# Editing an antibody against a Flavobacterium DNA-binding protein

The target, a DNA-binding protein from Flavobacterium: MTKQGKENKISYIAAIKQLLDPLYVQLERIDGKIKAQNLKASIKYFRNEDLKKIFGLSNNTIIKYRQSGILPYTKLGDIYLYDAAKIEKILIENGQ

The starting antibody Fv, numbered sequentially along each chain: VH: QITLKESGPTLVKPTQTLTLTCTVSGFSLTSSNVHWIRQPPGKALEWLGVIRWDDNKKYNAAFMSRLTITKDNSKNQVVLTMNNMDPVDTATYYCARLDFGLLSLAYWGQGTLVTVSS VL: DIQMTQSPSSLSASVGDRVTITCKASQDGVLIIAWYQQKPGKAPKLLIYDIDKRATGVPDRFSGSGYGTDFTFTISSLQPEDIATYFCQQLNDGPITFGQGTKLEIK

Modelled complex:
């Protein structure tokens, strides 16, 4: 692996994190309100609309990722919840 | 380069337990889903099960009572265990990696023929 | 579970012919469909993914199409090296299921 190949990988990770920073600030404000509801601060979840807004995924792509076993999820009634750390891991490490 | 290779016994007696190891290279088991598929001679492919990157597992209902899939992420190994083998279980056994970008089994091992006979 | 019914089971054609193989899913939905080529003694090789997309390095004579429950795989101009068995496959939040296969021979 060349130094240029390493720097390109780091650049992709940095670019994804820069895209997420503004939304992270908004999630921190929502998280502050949720702490009054006794949610654990170390656990963060995305919803389908978060995947669409943050990662640009279409509804059909989200369905296909669930059905192929790429995106682990927890279903709460009609709502799909996605562990944010798992989503970041799998989409960044396989971001093509 | 992404590779998968199946290893284990090629001859098993009826009622014995089959254990096959899939050794992988060029990717991490913590970010990949690995499937086991078999093919009886001259017949269609049969899906056996999957172990996913987050350790979630699913099995084909027809084999669920005698099938276990495990993995060791640090050893790059996925292990298939199938109890109570019968001559009808004679098949070529494959491990394959689901490519997340293609949503398909893009990488297959060469397969190993397992013969079950007395 | 979604079953895939593939037809024909075998097919004989001449070099240069257009070859069509079909698969029908037992129920509809957001289906993930792939097509594989398998030569004797070898593992399957992915040709078409996500209904109609060619995998890297696959010649453009191979194509896929379909919607709903009906899916088609086409070889536009059959070549001698295309002798193989072809399988469809679906992936839809359950076990993976394969079509029964189509054994393709050259006349």
């Amino acid at each position: 692996m060349t130094k240029q190949g390493k720097e390109n990988k780091i650049s992709y990770i940095a670019a994804i994190k820069q895209l997420l920073d503004p939304l992270y600030v908004q999630l921190e404000r929502i998280d502050g309100k949720i702490k009054a509801q006794n949610l654990k601060a170390s656990i963060k979840y995305f919803r389908n609309e978060d995947l669409k807004k943050i990662f640009g995924l279409s509804n059909n792509t989200i369905i296909k990722y669930r059905q192929s076993g790429i995106l682990p999820y927890t279903k709460l009634g009609d709502i799909y919840l996605y562990d944010a750390a798992k989503i970041e891991k799998i989409l960044i490490e396989n971001g093509q | 380069q992404i590779t998968l290779k199946e290893s284990g016994p090629t001859l098993v007696k009826p009622t014995q337990t089959l254990t096959l190891t899939c050794t992988v290279s060029g990717f991490s088991l913590t970010s990949s889903n690995v499937h086991w598929i078999r093919q009886p001679p001259g017949k269609a492919l049969e899906w056996l099960g999957v172990i996913r990157w987050d350790d979630n597992k699913k099995y084909n209902a027809a084999f669920m009572s005698r099938l276990t899939i495990t993995k060791d992420n640090s050893k790059n190994q996925v292990v298939l265990t199938m109890n109570n083998m019968d001559p009808v279980d004679t098949a070529t056994y494959y491990c394959a990696r689901l490519d997340f970008g293609l949503l398909s089994l893009a990488y297959w091992g060469q397969g190993t023929l397992v013969t079950v006979s007395s | 579970d979604i079953q895939m019914t593939q037809s024909p089971s075998s097919l004989s054609a001449s070099v240069g012919d257009r070859v069509t193989i079909t698969c029908k899913a037992s129920q509809d939905g957001v289906l993930i469909i792939a097509w594989y080529q398998q030569k004797p003694g070898k593992a399957p090789k992915l040709l078409i993914y996500d209904i109609d997309k060619r995998a890297t390095g696959v010649p453009d004579r191979f194509s896929g199409s379909g919607y709903g429950t009906d899916f088609t795989f086409t070889i536009s101009s059959l070549q001698p090296e295309d002798i193989a068995t072809y399988f469809c496959q679906q992936l839809n939040d359950g076990p993976i299921t394969f079509g029964q296969g189509t054994k393709l021979e050259i006349k």

All structures and binding outcomes here are computed predictions, not measurements.

## The light-chain loops

The first mutant, light-chain N92W/D93N, is predicted to diminish binding. It adds a bulky ring and removes a negative charge, but neither it nor the starting design can be placed reliably on the target, so contacts offer no explanation. The starting design remains the incumbent, the best so far.

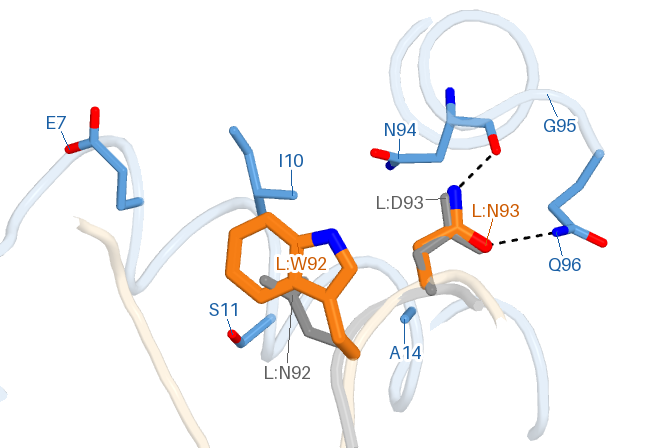
Light-chain N92W/D93N near target E7, I10 and N94, with the old binder laid onto the new pose, old side chains gray, new ones orange and target residues blue. Throughout, dashed lines are the polar contacts of just the one model drawn; the text goes by what most predictions agree on, which may be fewer bonds.

With light-chain N92D alone, predicted affinity rises. The antibody now settles into a defined position, with the new aspartate just grazing target Q67. So faint a contact hardly explains the gain, but the edit is carried forward.

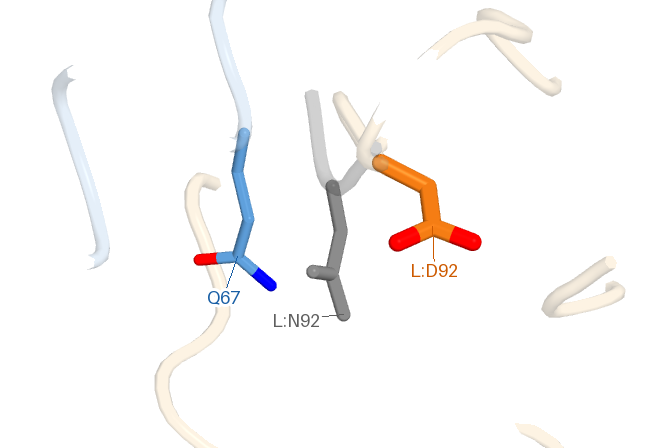
Light-chain N92D beside target Q67.

Light-chain I32E/D93E makes the modelled interaction much weaker. In the incumbent, the isoleucine rests against target K64, while the aspartate contacts target Q67 and hydrogen-bonds to Y73. The mutant has no reliable placement. Glutamate might seem a natural partner for lysine, but lysine's hydrocarbon stem may prefer a nonpolar neighbour.

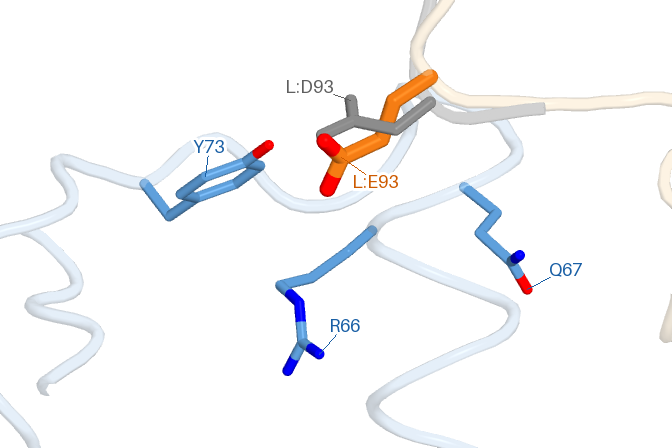
Light-chain D93E laid onto the incumbent's pose, with target R66, Q67 and Y73.

## Loops of both chains

For heavy-chain L103H with light-chain G94L, predicted affinity falls sharply. The original leucine lies against target K64 and Y65, the glycine has no steady contact, and the mutant's position is uncertain. Either a polar ring in a nonpolar contact or added bulk at the glycine could be responsible.

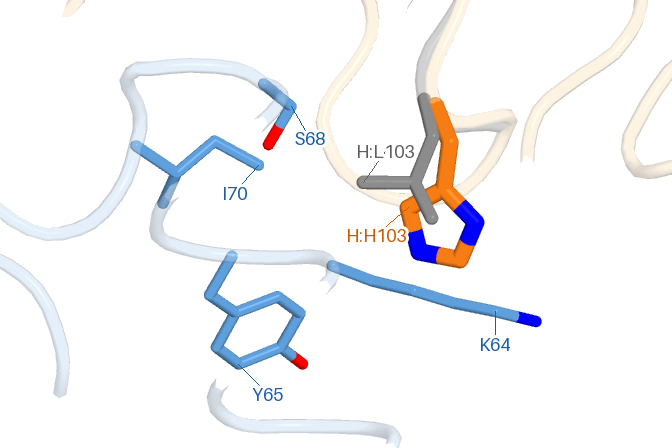
Heavy-chain L103H laid onto the incumbent's pose, with target K64, Y65, S68 and I70.

Heavy-chain D54R is predicted to diminish binding greatly. The aspartate sits against target P72 and forms a salt bridge with K86. Arginine would face that lysine with a like charge, a plausible reason why the mutant no longer docks convincingly.

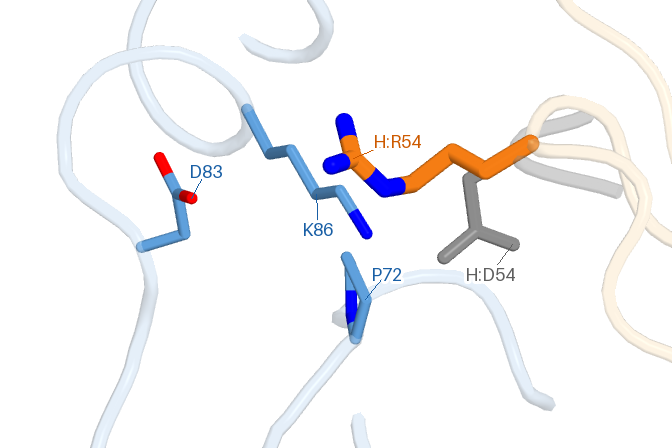
Heavy-chain D54R laid onto the incumbent's pose, with target P72, D83 and K86.

Combining heavy-chain T30V with light-chain D92N weakens the modelled interaction. The threonine hydrogen-bonds to target K89 through its backbone, which valine could also do, yet the pose becomes uncertain. Undoing the earlier gain at light-chain 92 is a reasonable suspect, though the edits are not separated here.

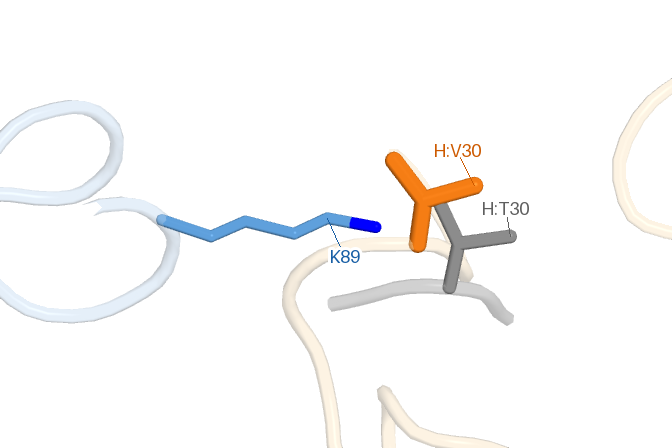
Heavy-chain T30V beside target K89.

Light-chain D50F/D93S brings a steep fall in predicted affinity. It removes the carboxylates that form a salt bridge with target K64 and a hydrogen bond with target Y73, and no dependable pose remains. Phenylalanine cannot replace a charge pair, although either edit may contribute.

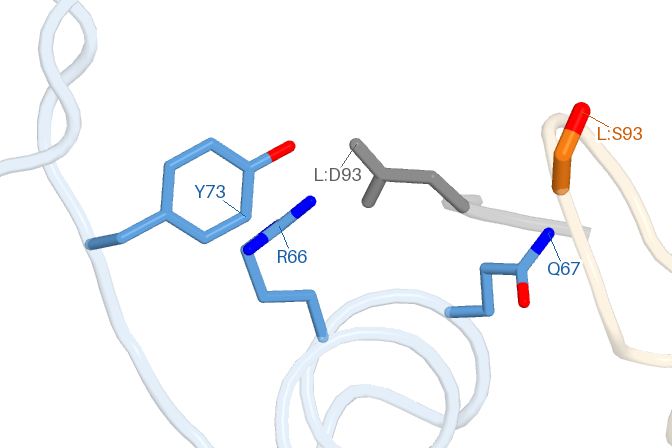
Light-chain D93S laid onto the incumbent's pose, with target R66, Q67 and Y73.

## Around the target's G69 loop

Heavy-chain R52H with light-chain D92S is predicted to boost binding, and both edits are kept. Histidine lies against target G69 as arginine did, and serine still only brushes target Q67.

The changes occur nearby. Heavy-chain N33 gains a hydrogen bond to the target S68 backbone, and light-chain L31 meets target I63 and Q67. Light-chain V30 leaves target I63 and K64, and light-chain D93 loses its bond to target Y73. The benefit may come from this resettling.

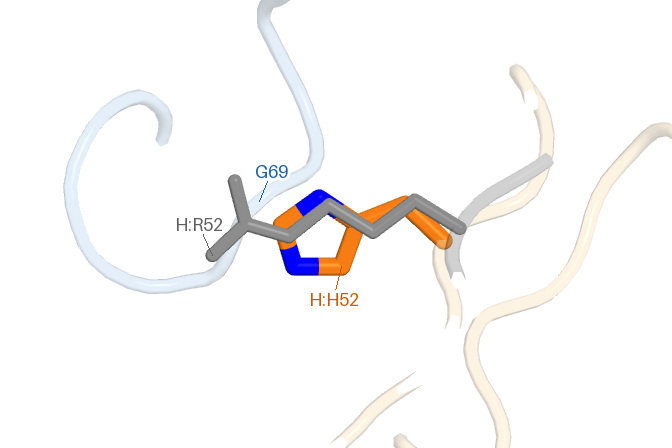
Heavy-chain R52H beside target G69.

The modelled interaction gets weaker with heavy-chain W53Y. Tyrosine keeps the hydrogen bond to the target I70 backbone and the contacts with P72 and I90, but loses K86. Tryptophan's larger ring system seems to cover this patch better.

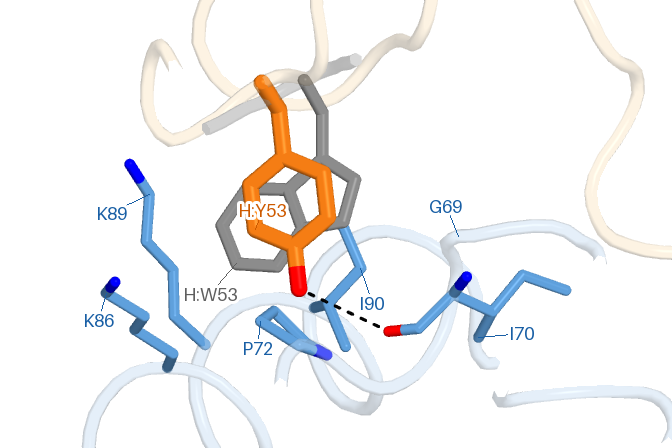
Heavy-chain W53Y among target I70, P72, K86 and I90.

With heavy-chain N33H and light-chain P95K, predicted affinity rises sharply, making this mutant the incumbent. Histidine preserves asparagine's hydrogen bonds to the backbone of target S68 and G69 while also pressing against G69. The lysine has no steady target contact, but light-chain S92 and the D93 backbone gain hydrogen bonds to target Q67.

Some packing is lost, including heavy-chain L98 against target S68 and heavy-chain F100 against target N94. A snugger histidine, a loop freed of proline's constraint, or both may outweigh that.

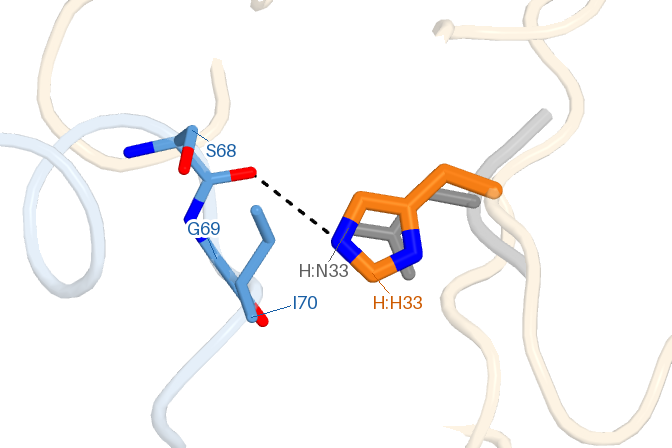
Heavy-chain N33H beside target S68, G69 and I70.

Heavy-chain F100W with light-chain L31Q is predicted to diminish binding. Tryptophan keeps target I70 and I90 and reaches N94, but glutamine only skims target I63 and K64, where leucine fitted closely. Heavy-chain H33 shifts a hydrogen bond from target S68 to I70, and light-chain S92 loses its bond to target Q67. The extra reach apparently does not compensate.

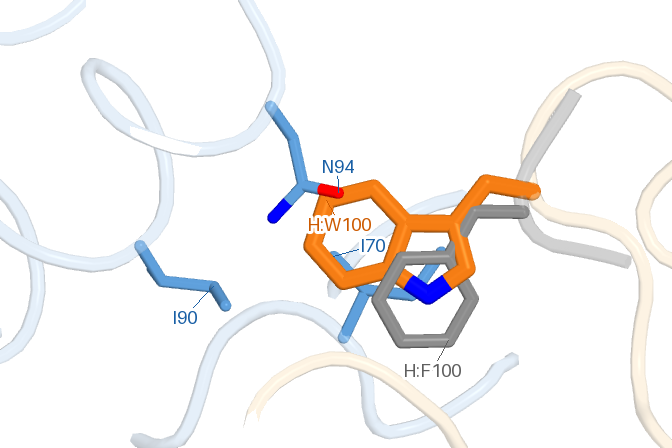
Heavy-chain F100W with target I70, I90 and N94.

Predicted affinity falls with heavy-chain H52G. Removing the side chain ends its contact with target G69, and heavy-chain H33 loses its bond to the target S68 backbone. Despite new packing elsewhere, the result suggests that the ring at 52 helps seat the antibody on this loop.

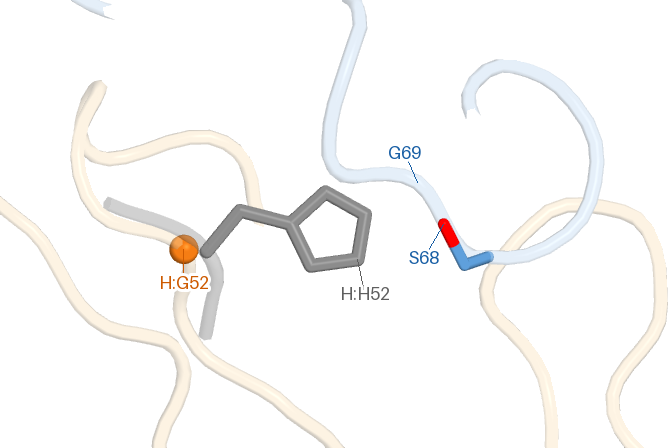
Heavy-chain H52G beside target S68 and G69.

## The CDR3 loops and target Q67

When heavy-chain F100W is paired with light-chain S92L, the modelled interaction gets far weaker. Tryptophan holds target I70 but trades I90 for N94. Leucine touches target Q67 without serine's hydrogen bond, and a backbone bond to Q67 passes from light-chain D93 to G29. Both mutants containing F100W fare poorly, but neither isolates it.

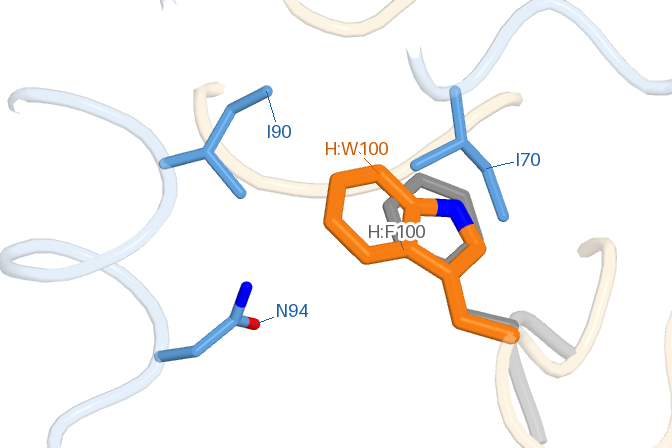
Heavy-chain F100W near target I70, I90 and N94.

Light-chain I32V/G94Y is predicted to diminish binding severely. Valine still meets target K64, and tyrosine keeps glycine's backbone bond to target Q67 while spreading over Q67, S68 and G69. However, heavy-chain H33 loses its bonds to the target backbone, and heavy-chain D54 loses its salt bridge with target K86. The added bulk may push the heavy chain out of register.

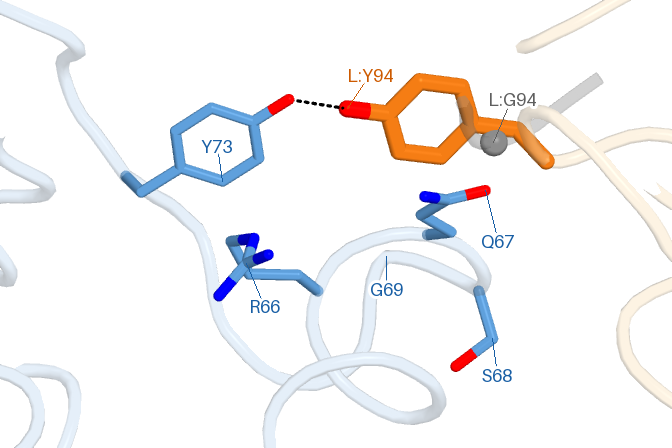
Light-chain G94Y with target Q67, S68, G69 and Y73.

Light-chain S92D leaves predicted affinity essentially unchanged, so serine stays. Aspartate also hydrogen-bonds to target Q67 and adds packing there, while light-chain G29 gains a backbone bond to Q67 and D93 loses one. In this setting, a negative charge at 92 appears optional.

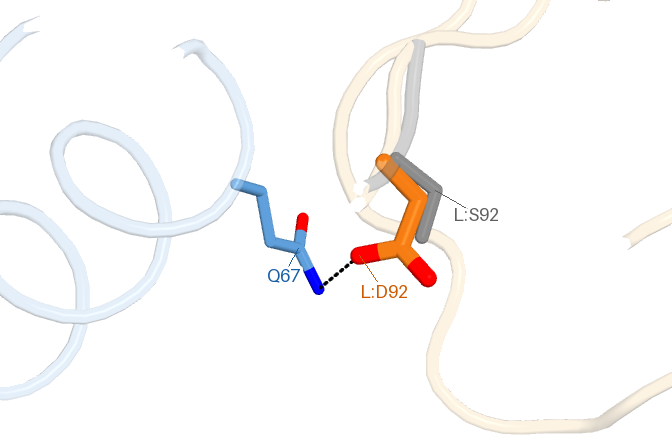
Light-chain S92D beside target Q67.

## Heavy-chain CDR1 and the target's C-terminal helix

Heavy-chain S31F/G101N makes the modelled interaction stronger and is carried forward. Serine only grazed target I90 and N94, whereas phenylalanine lies along K89, E93 and N94. Position 101 has no steady contact before or after, and light-chain S92 loses its bond to target Q67. The ring's cover of the helix is the likelier cause, though it is not tested alone.

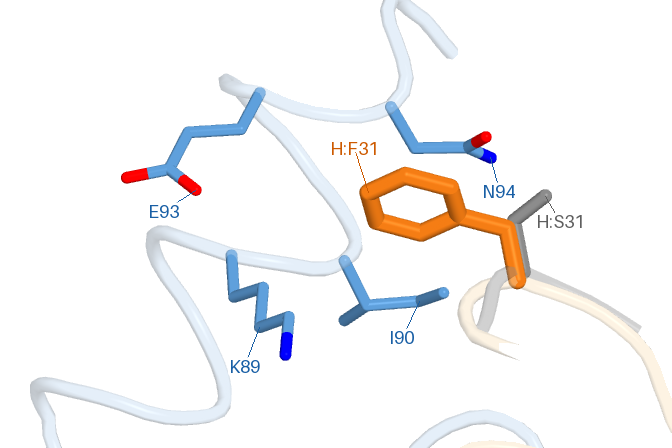
Heavy-chain S31F with target K89, I90, E93 and N94.

With heavy-chain F31S/H33F, predicted affinity falls steeply. Serine contacts target E93 and bonds to N94 through its backbone, but gives up K89. Phenylalanine at 33 meets target G69, I70 and I90 yet cannot make histidine's hydrogen bonds. Heavy-chain W53 also loses its bond to target I70, and both it and heavy-chain D54 leave target P72. Nonpolar contact seems a poor substitute for this polar network, although the reversion at 31 may share the blame.

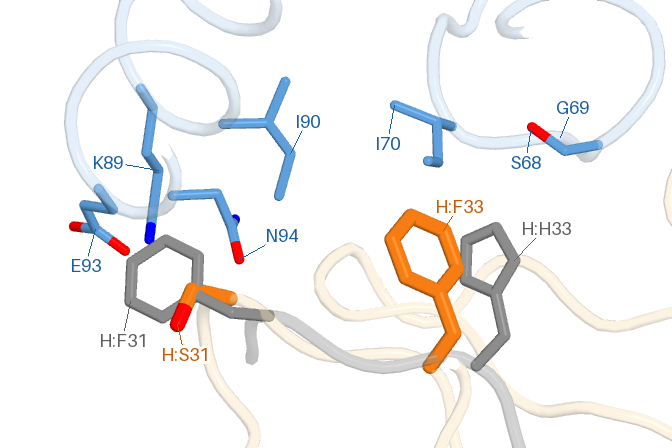
Heavy-chain F31S/H33F with target S68, G69, I70, K89, E93 and N94.

## The interface as a whole

The best design carries heavy-chain S31F/N33H/R52H/G101N and light-chain N92S/P95K. Its predicted binding is far stronger than the starting design's, although the modelled interface is only moderately certain.

Its sequence: VH: QITLKESGPTLVKPTQTLTLTCTVSGFSLTFSHVHWIRQPPGKALEWLGVIHWDDNKKYNAAFMSRLTITKDNSKNQVVLTMNNMDPVDTATYYCARLDFNLLSLAYWGQGTLVTVSS VL: DIQMTQSPSSLSASVGDRVTITCKASQDGVLIIAWYQQKPGKAPKLLIYDIDKRATGVPDRFSGSGYGTDFTFTISSLQPEDIATYFCQQLSDGKITFGQGTKLEIK

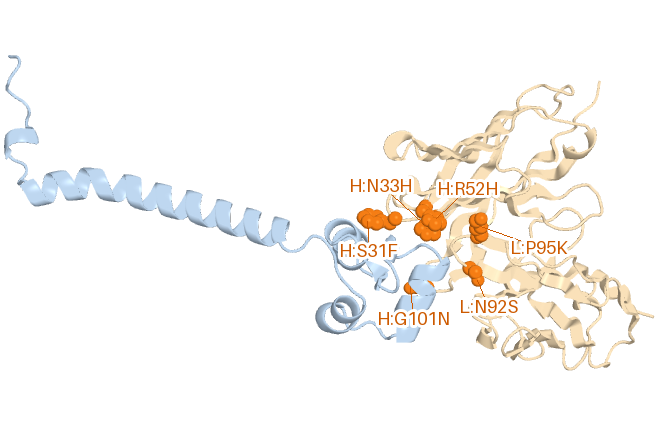
The final complex, with the target pale blue, the binder pale orange and side chains that differ from the start as orange spheres.

The predictions favor a heavy chain that grips the backbone of target S68 to I70, using hydrogen-bonding rings at H33 and W53 with H52 resting against target G69. They also favor nonpolar cover on either side: heavy-chain F31 on target K89, E93 and N94, heavy-chain F100 on target I70, and heavy-chain L103 with light-chain L31 and I32 on target I63 to Y65.

Acidic side chains suit the target's lysines, with heavy-chain D54 pairing with K86 and light-chain D50 with K64. Target Q67 is held by the backbone of light-chain D93 and G94, and serine or aspartate serves at neighbouring 92.

The predictions most clearly disfavor reversing the charge at heavy-chain 54, replacing the tryptophan at 53 with tyrosine, or stripping the side chain from 52. Paired edits also caution against bulk at light-chain 92 and 94 or heavy-chain 100, and against a nonpolar ring at heavy-chain 33. Extra contact is not expected to help when it displaces the backbone hydrogen bonds and salt bridges already in place.